# Binding an exposed strand on a Sphingomonas nuclease

An exposed β-strand offers hydrogen bonds to any backbone that can line up beside it, but a binder must also accommodate the side chains around it. On this target, a nuclease from Sphingomonas, those included both hydrophobic and charged groups. The starting design was an 85-residue minibinder, and each step compared a variant of it with the running best. All structures and binding effects here were computed predictions, not experimental findings.

Target sequence: MRSKATIAAALGLTLTLSAAKSDPFAGRVAGPPVQCVDTSTTMSGPVIADKDVIVINAGRRIWRAQVRGQCAGIQPFNTLLIDRWGSQVCRNDRFRVLQQGMSIPGAWCFFDGFVPYDRVKK

Starting binder: MAVYREEVDVYKPTGDLKEPSSKARIILDYDENGKVINVEIFVDKKSYEAMYDTLKPVIDFLTGGQRFRFDYDEKTNIVNVIFLN

Folding the sequences together gives this model.
């Protein structure tokens, strides 16, 4: 009796690999952080892309927002409410998270800079 | 009389990171006592339809529970928030 044949027959696990979650930063290289991003020139404003991941999509470049300290509620599909001070979002600007289906946003959270992720050119 | 204005951007993902997010810009005017006395929302029709159920509770929260209705003008992409009472 060979247990290795049983392992091969259980390759149904490959279905779970094909359902693996997309990495928004795949194929990109991180650059030095900046203090502000001008969202008037981006494809989208800041959105929650994954647990504790907030991005700003500018096409070739995707920014990852840094968050100061602990910020509850950064989960997929939740909404960001951002206090606006012109066309930029900057370090020390405040935001709060509204959970899907809730009517009361969470406590104030603060951006702590932005890291660019650029596509690797060939 | 309004003495202070605040602008709040609301971003809601559309479920696909490759798609643009829904966006609304809320303009609030406050009187000297900190009460909200005027609200306008800049939002295109597609975002308004996608965010309607999100915008209602957000406005309720920001205005301290004042009764209101939305009056959306598709030509200008502006919701005027009409306070009731």
């Amino acid at each position: 009796m060979r247990s290795k044949a049983t392992i091969a027959a259980a390759l149904g696990l490959t279905l779970t690999l094909s359902a693996a979650k997309s990495d928004p930063f795949a194929g990109r290289v991180a650059g030095p952080p900046v203090q502000c991003v001008d969202t008037s020139t981006t494809m989208s404003g800041p959105v929650i892309a994954d647990k504790d991941v907030i991005v700003i999509n500018a096409g070739r470049r995707i920014w990852r927002a840094q968050v100061r300290g602990q910020c509850a509620g950064i989960q997929p599909f939740n909404t960001l409410l951002i206090d606006r001070w012109g066309s930029q979002v900057c370090r020390n600007d405040r935001f709060r998270v509204l959970q899907q289906g809730m009517s009361i946003p969470g406590a104030w959270c603060f951006f702590d800079g932005f890291v660019p992720y650029d596509r690797v050119k060939k | 009389m309004a003495v202070y204005r605040e602008e709040v951007d609301v971003y809601k993902p559309t479920g696909d990171l490759k798609e643009p997010s829904s966006k609304a810009r809320i303009i609030l005017d406050y009187d000297e006592n900190g009460k909200v006395i005027n609200v306008e929302i800049f939002v295109d029709k597609k975002s308004y339809e996608a965010m309607y159920d999100t915008l209602k509770p957000v406005i309720d929260f920001l205005t301290g529970g004042q009764r209101f209705r939305f009056d959306y003008d598709e030509k200008t992409n502006i919701v005027n928030v009409i306070f009731l009472n």

In the starting model, the binder's first strand paired through Glu7, Asp9 and Tyr11 with the backbone of target Arg84, Ile82 and Leu80, respectively. The binder's first helix lay against target Thr79, Leu81, Arg96, Ser103 and Pro105, while its loop residue Leu17 reached target Pro24 and Ala49. Every substitution below was made in the binder.

## The paired strand and its neighbours

Step 1 put proline in place of Asp9 and tyrosine in place of Gly15. The predicted effect, relative to the running best, was to reduce binding greatly. Asp9 had made a backbone hydrogen bond with target Ile82 and a salt bridge with target Arg84, whereas Gly15 had no stable partner. The variant could not be placed reliably on the target. Proline lacks an amide hydrogen and may have disrupted strand pairing, although its effect was not isolated.

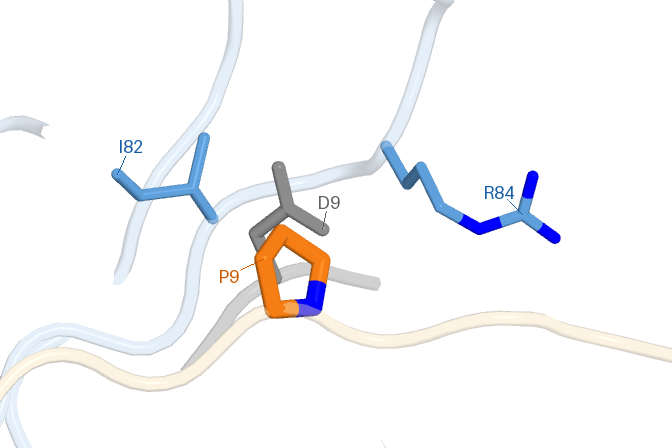
Proline in place of binder Asp9, with the old side chain in gray, the new one in orange, and target Ile82 and Arg84 in blue. Dashes in these pictures mark polar contacts in a single prediction; the discussion ignores those that don't recur across predictions.

Step 2 set arginine in place of Phe61 against the running best, and the advantage in modelled binding went to the running best. On the helix, phenylalanine had rested against target Arg96 and Pro105; arginine touched target Ile104 and Pro105. A positive charge probably made a poor neighbour for the target's arginine.

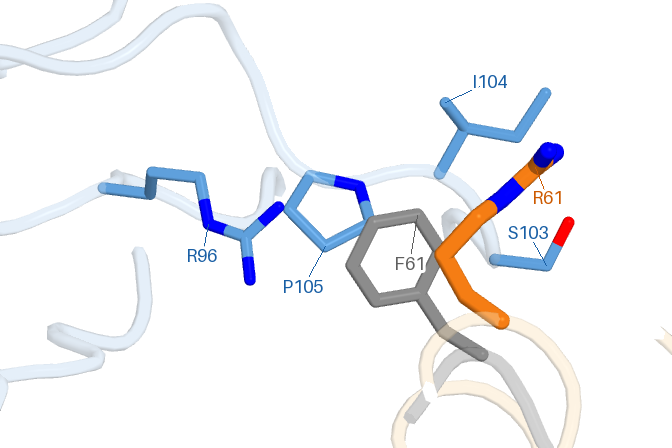
Arginine in place of Phe61, with target Arg96, Ile104 and Pro105.

When step 3 introduced lysine in place of Glu7, phenylalanine in place of Asp9 and tyrosine in place of Phe61, binding was expected to weaken. The salt bridges to target Arg84 disappeared, and Lys7 traded backbone pairing with that residue for contact with target Trp85. New hydrogen bonds, from binder Tyr61 to target Arg96 and binder Tyr11 to target Arg84, apparently did not compensate.

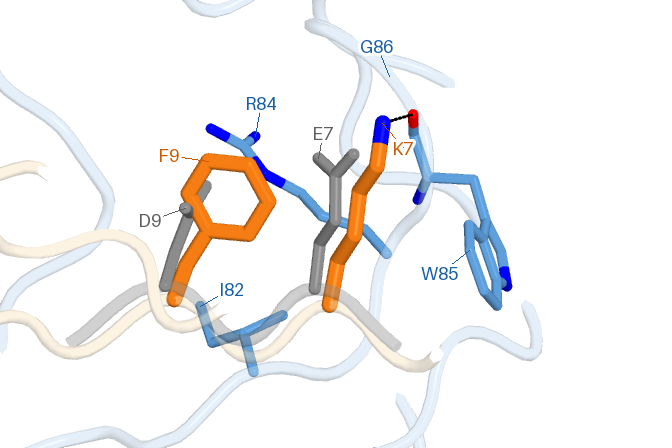
Phenylalanine in place of Asp9 and lysine in place of Glu7, with target Ile82, Arg84 and Trp85.

Step 4 used glutamate in place of Asp9 and tyrosine in place of Phe61, which sharply reduced predicted binding. Glutamate preserved the aspartate's interactions. Tyr61 hydrogen-bonded to target Arg96 instead of lying against it, and binder Pro13 lost touch with target Phe77. These modest shifts did not explain so large a decline.

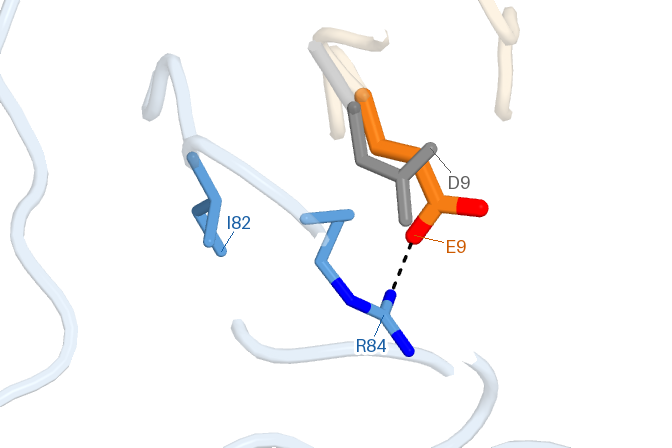
Glutamate in place of Asp9, with target Ile82 and Arg84.

In step 5, histidine in place of Tyr11 and tyrosine in place of Arg25 left the predicted advantage with the running best. His11 retained the backbone bond to target Leu80 and contact with target Gly45 and Pro46, but no longer reached target Ile82. Tyr25 stayed against target Arg84 while removing a like charge. The lost hydrophobic contact may have outweighed that relief.

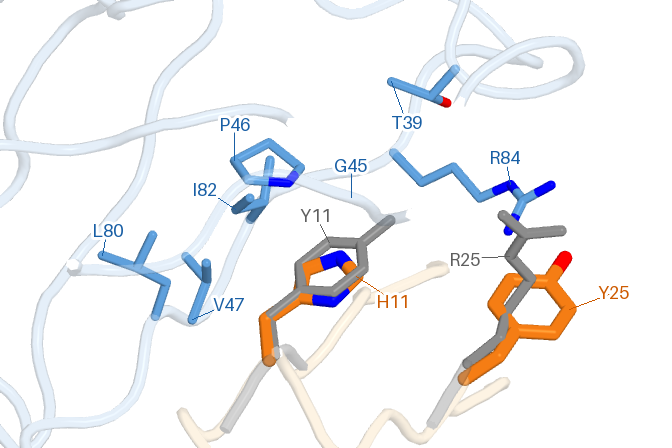
Histidine in place of Tyr11 and tyrosine in place of Arg25, with target Gly45, Pro46, Ile82 and Arg84.

With aspartate in place of Glu7, alanine in place of Tyr11 and glycine in place of Pro57, step 6 was expected to weaken binding greatly. Backbone pairing survived, but Asp7 made no salt bridge to target Arg84, Ala11 exchanged the ring's contacts for target Val47, and Gly57 lost target Ser103. Shortening these side chains plausibly left the interface underfilled, though no single one could be blamed.

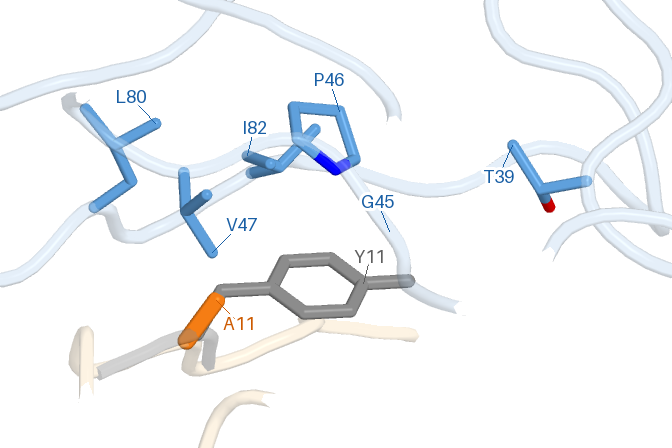
Alanine in place of Tyr11, with target Gly45, Pro46, Val47 and Ile82.

Step 7, tyrosine in place of Asp9 alone, did essentially nothing to predicted binding. The backbone bond to target Ile82 remained, while the contacts with target Arg84 vanished, as did the packing of binder Leu17. The salt bridge at position 9 therefore seemed dispensable, at least with tyrosine there. The starting design remained the running best.

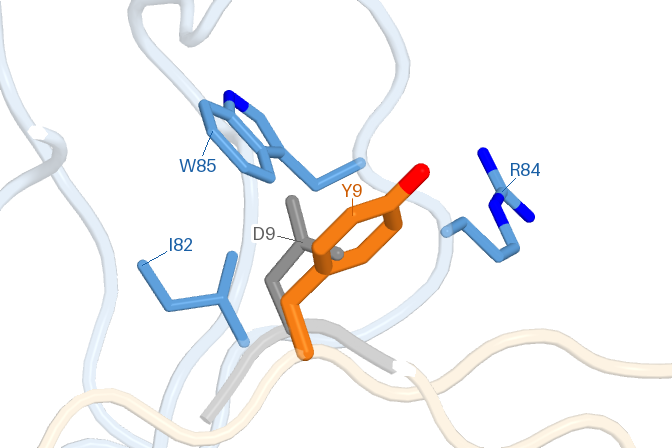
Tyrosine in place of Asp9, with target Ile82, Arg84 and Trp85.

## The end of the strand and the helix face

Step 8 tested isoleucine in place of Val8 and leucine in place of Pro13, and the predicted advantage went to the variant. Ile8 still lay against target Leu81, position 13 shifted from target Phe77 to Val47, and the backbone of binder Ser21 gained a hydrogen bond to target Ser44. Larger aliphatic groups may have fitted this hydrophobic surface better, and leucine also restored an amide hydrogen to the strand. Both substitutions were carried forward.

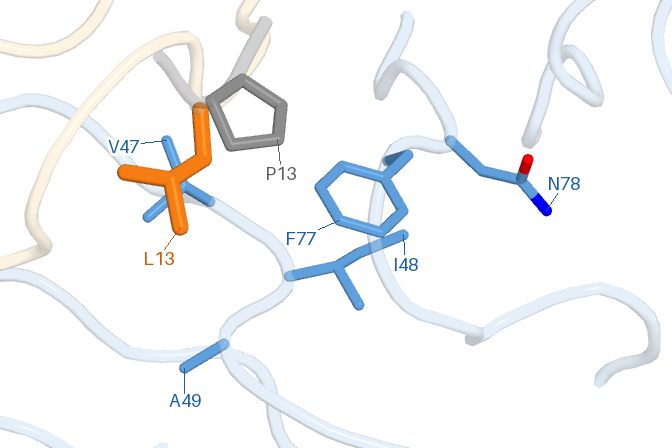
Leucine in place of Pro13, with target Val47, Phe77 and Asn78.

When step 9 put aspartate in place of Phe61, binding was expected to weaken. The ring had by then covered target Arg96, Ile104 and Pro105. Aspartate formed a salt bridge with that arginine but lost the isoleucine, suggesting that a charge pair could not replace broad nonpolar contact.

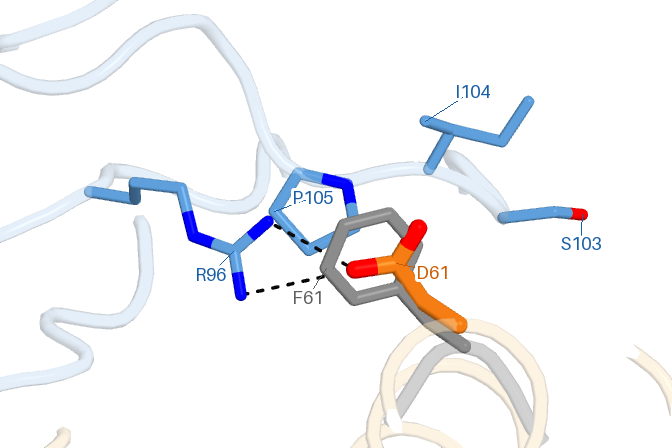
Aspartate in place of Phe61, with target Arg96, Ile104 and Pro105.

The effect of step 10, valine in place of Pro57, was to improve predicted binding. Valine kept contact with target Ser103 and added target Leu98, although binder Leu17 lost target Val55 and the hydrogen bond from binder Ser21 disappeared. The new hydrophobic contact, or the removal of proline from a helix, could have accounted for the gain. Val57 joined the running best.

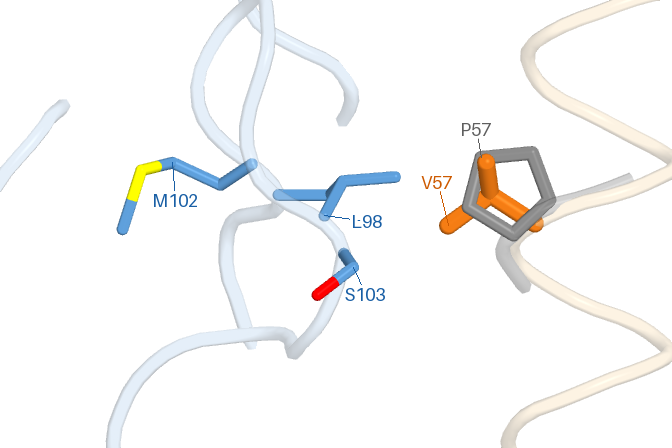
Valine in place of Pro57, with target Leu98, Met102 and Ser103.

Step 11 combined lysine in place of Glu6, alanine in place of Ile8 and glutamate in place of Phe61; the running best held the predicted advantage. Lys6 removed a like charge near target Asp83, and Glu61 formed a salt bridge with target Arg96 while losing target Ile104. Ala8 only grazed target Leu81, which binder Val10 also left. Better charge matching again seemed insufficient to offset poorer packing.

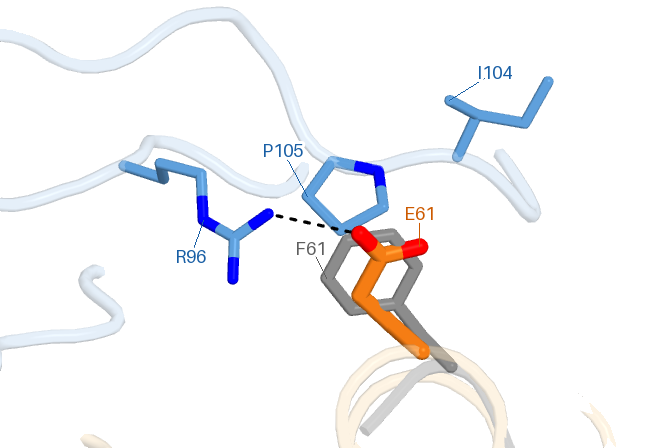
Glutamate in place of Phe61, with target Arg96, Ile104 and Pro105.

When step 12 introduced leucine in place of Lys12, lysine in place of Glu19 and isoleucine in place of Thr54, binding was expected to strengthen. Leu12 settled against target Phe77, which lysine had only brushed. Ile54 kept the contact with target Thr79, and position 19, previously free, just reached target Pro46. Added nonpolar contact was a plausible cause, but the substitutions were not separated. All three were carried forward.

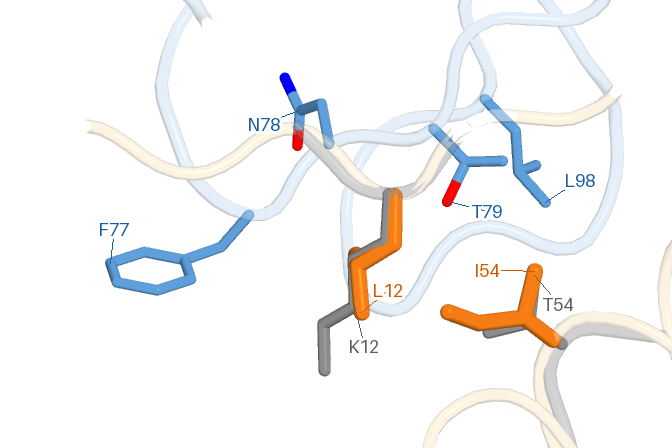
Leucine in place of Lys12 and isoleucine in place of Thr54, with target Phe77 and Thr79.

## The charged edge and the loop

Step 13, asparagine in place of Asp9 and alanine in place of Lys19, greatly reduced predicted binding. Asn9 kept its backbone pairing but lost the salt bridge to target Arg84, and Ala19 gave up a marginal contact. Among other shifts, binder Val10 left target Leu81 and binder Tyr11 left target Met43. Given the tie in step 7, the missing salt bridge alone was an unconvincing explanation.

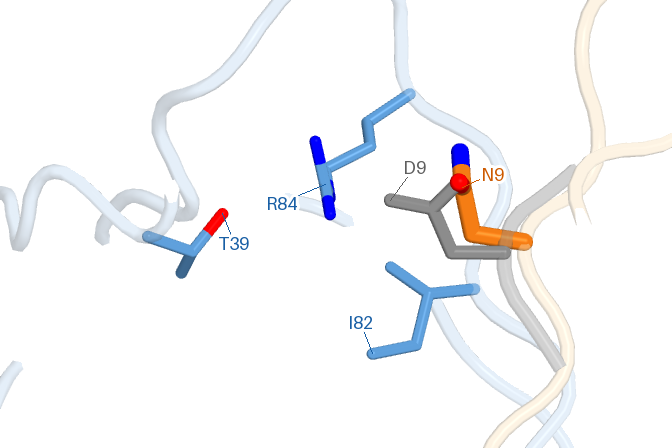
Asparagine in place of Asp9, with target Thr39, Ile82 and Arg84.

Step 14 compared tyrosine in place of Leu17 with the running best, which kept the advantage in computed binding. Leucine had nestled among target Pro24, Ile48, Val55 and Asn57. Tyrosine retained only the proline contact and a backbone hydrogen bond to the asparagine, and binder Tyr11 shifted away from target Met43 and Val47. The rigid ring probably fitted this space less well.

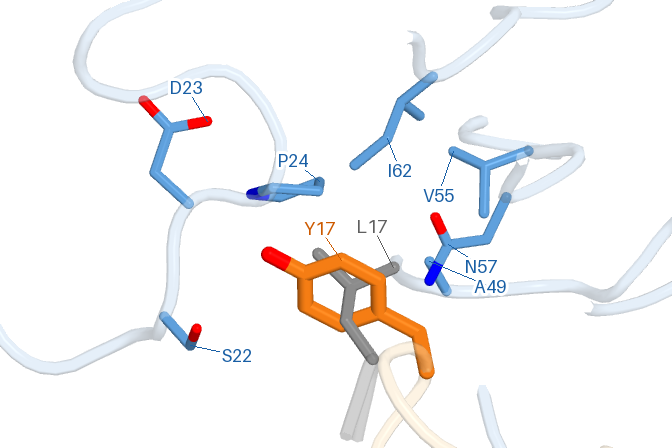
Tyrosine in place of Leu17, with target Pro24, Val55 and Asn57.

With lysine in place of Arg25 and valine in place of Ile54 in step 15, binding was expected to persist about unchanged. Lys25 no longer lay against target Arg84 but remained a like charge nearby, and Val54 still touched target Thr79. Both substitutions largely conserved the chemistry, and neither was kept.

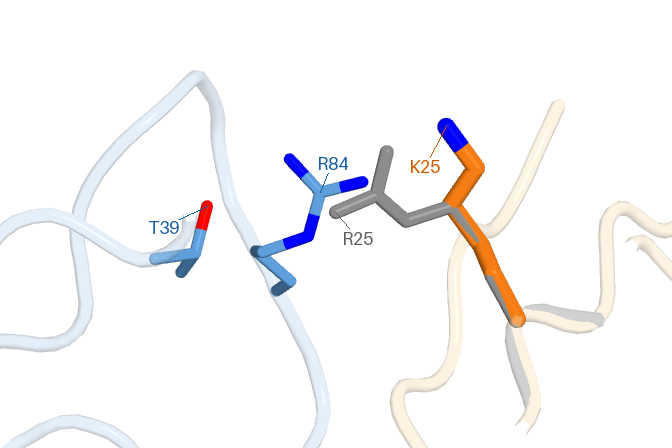
Lysine in place of Arg25, with target Thr39 and Arg84.

Step 16, aspartate in place of Lys18, made essentially no difference to predicted binding. Neither side chain engaged the target consistently, which probably explained why reversing the charge mattered so little. The substitution was not retained.

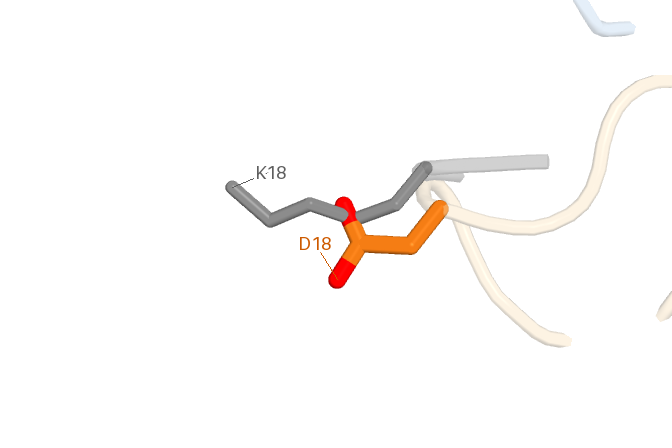
Aspartate in place of Lys18, with no target residue close enough to be drawn.

## The assembled interface

The best design overall emerged from step 12 and was predicted to bind far better than the start. It carried Ile8, Leu12, Leu13, Lys19, Ile54 and Val57, and its interface was modelled with confidence.

Final binder: MAVYREEIDVYLLTGDLKKPSSKARIILDYDENGKVINVEIFVDKKSYEAMYDILKVVIDFLTGGQRFRFDYDEKTNIVNVIFLN

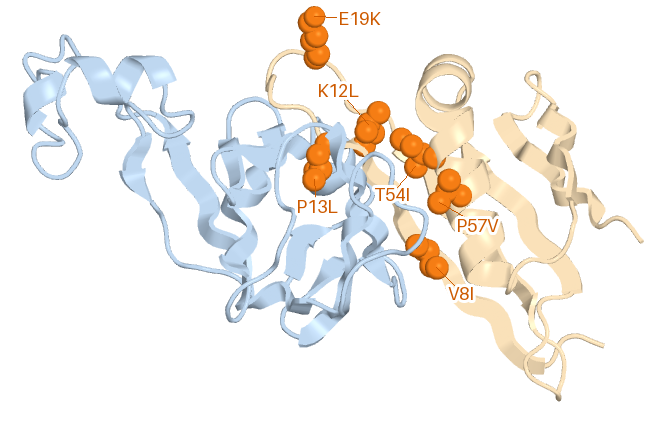
The whole final complex, with the target in pale blue, the binder in pale orange, and side chains that differ from the start as orange spheres.

The predictions favored a paired strand surrounded by hydrophobic contacts. Binder positions 7, 9, 11 and 13 supplied backbone hydrogen bonds along target residues 77 to 84. The preferred strand had aliphatic groups at 8 and 10 against target Leu81, tyrosine at 11 reaching target Ile82, and leucines at 12 and 13 against target Phe77 and Val47, although these choices were not tested singly. Single substitutions supported leucine over tyrosine at 17, valine over proline at 57, and phenylalanine over charged residues at 61.

The predictions argued against trading packing for charge pairs and, less directly, against proline within the paired strand or shortened side chains at the interface. Aspartate remained the cautious choice at binder position 9, though tyrosine was tolerated, while position 18 and conservative substitutions at 25 and 54 appeared to leave room for variation.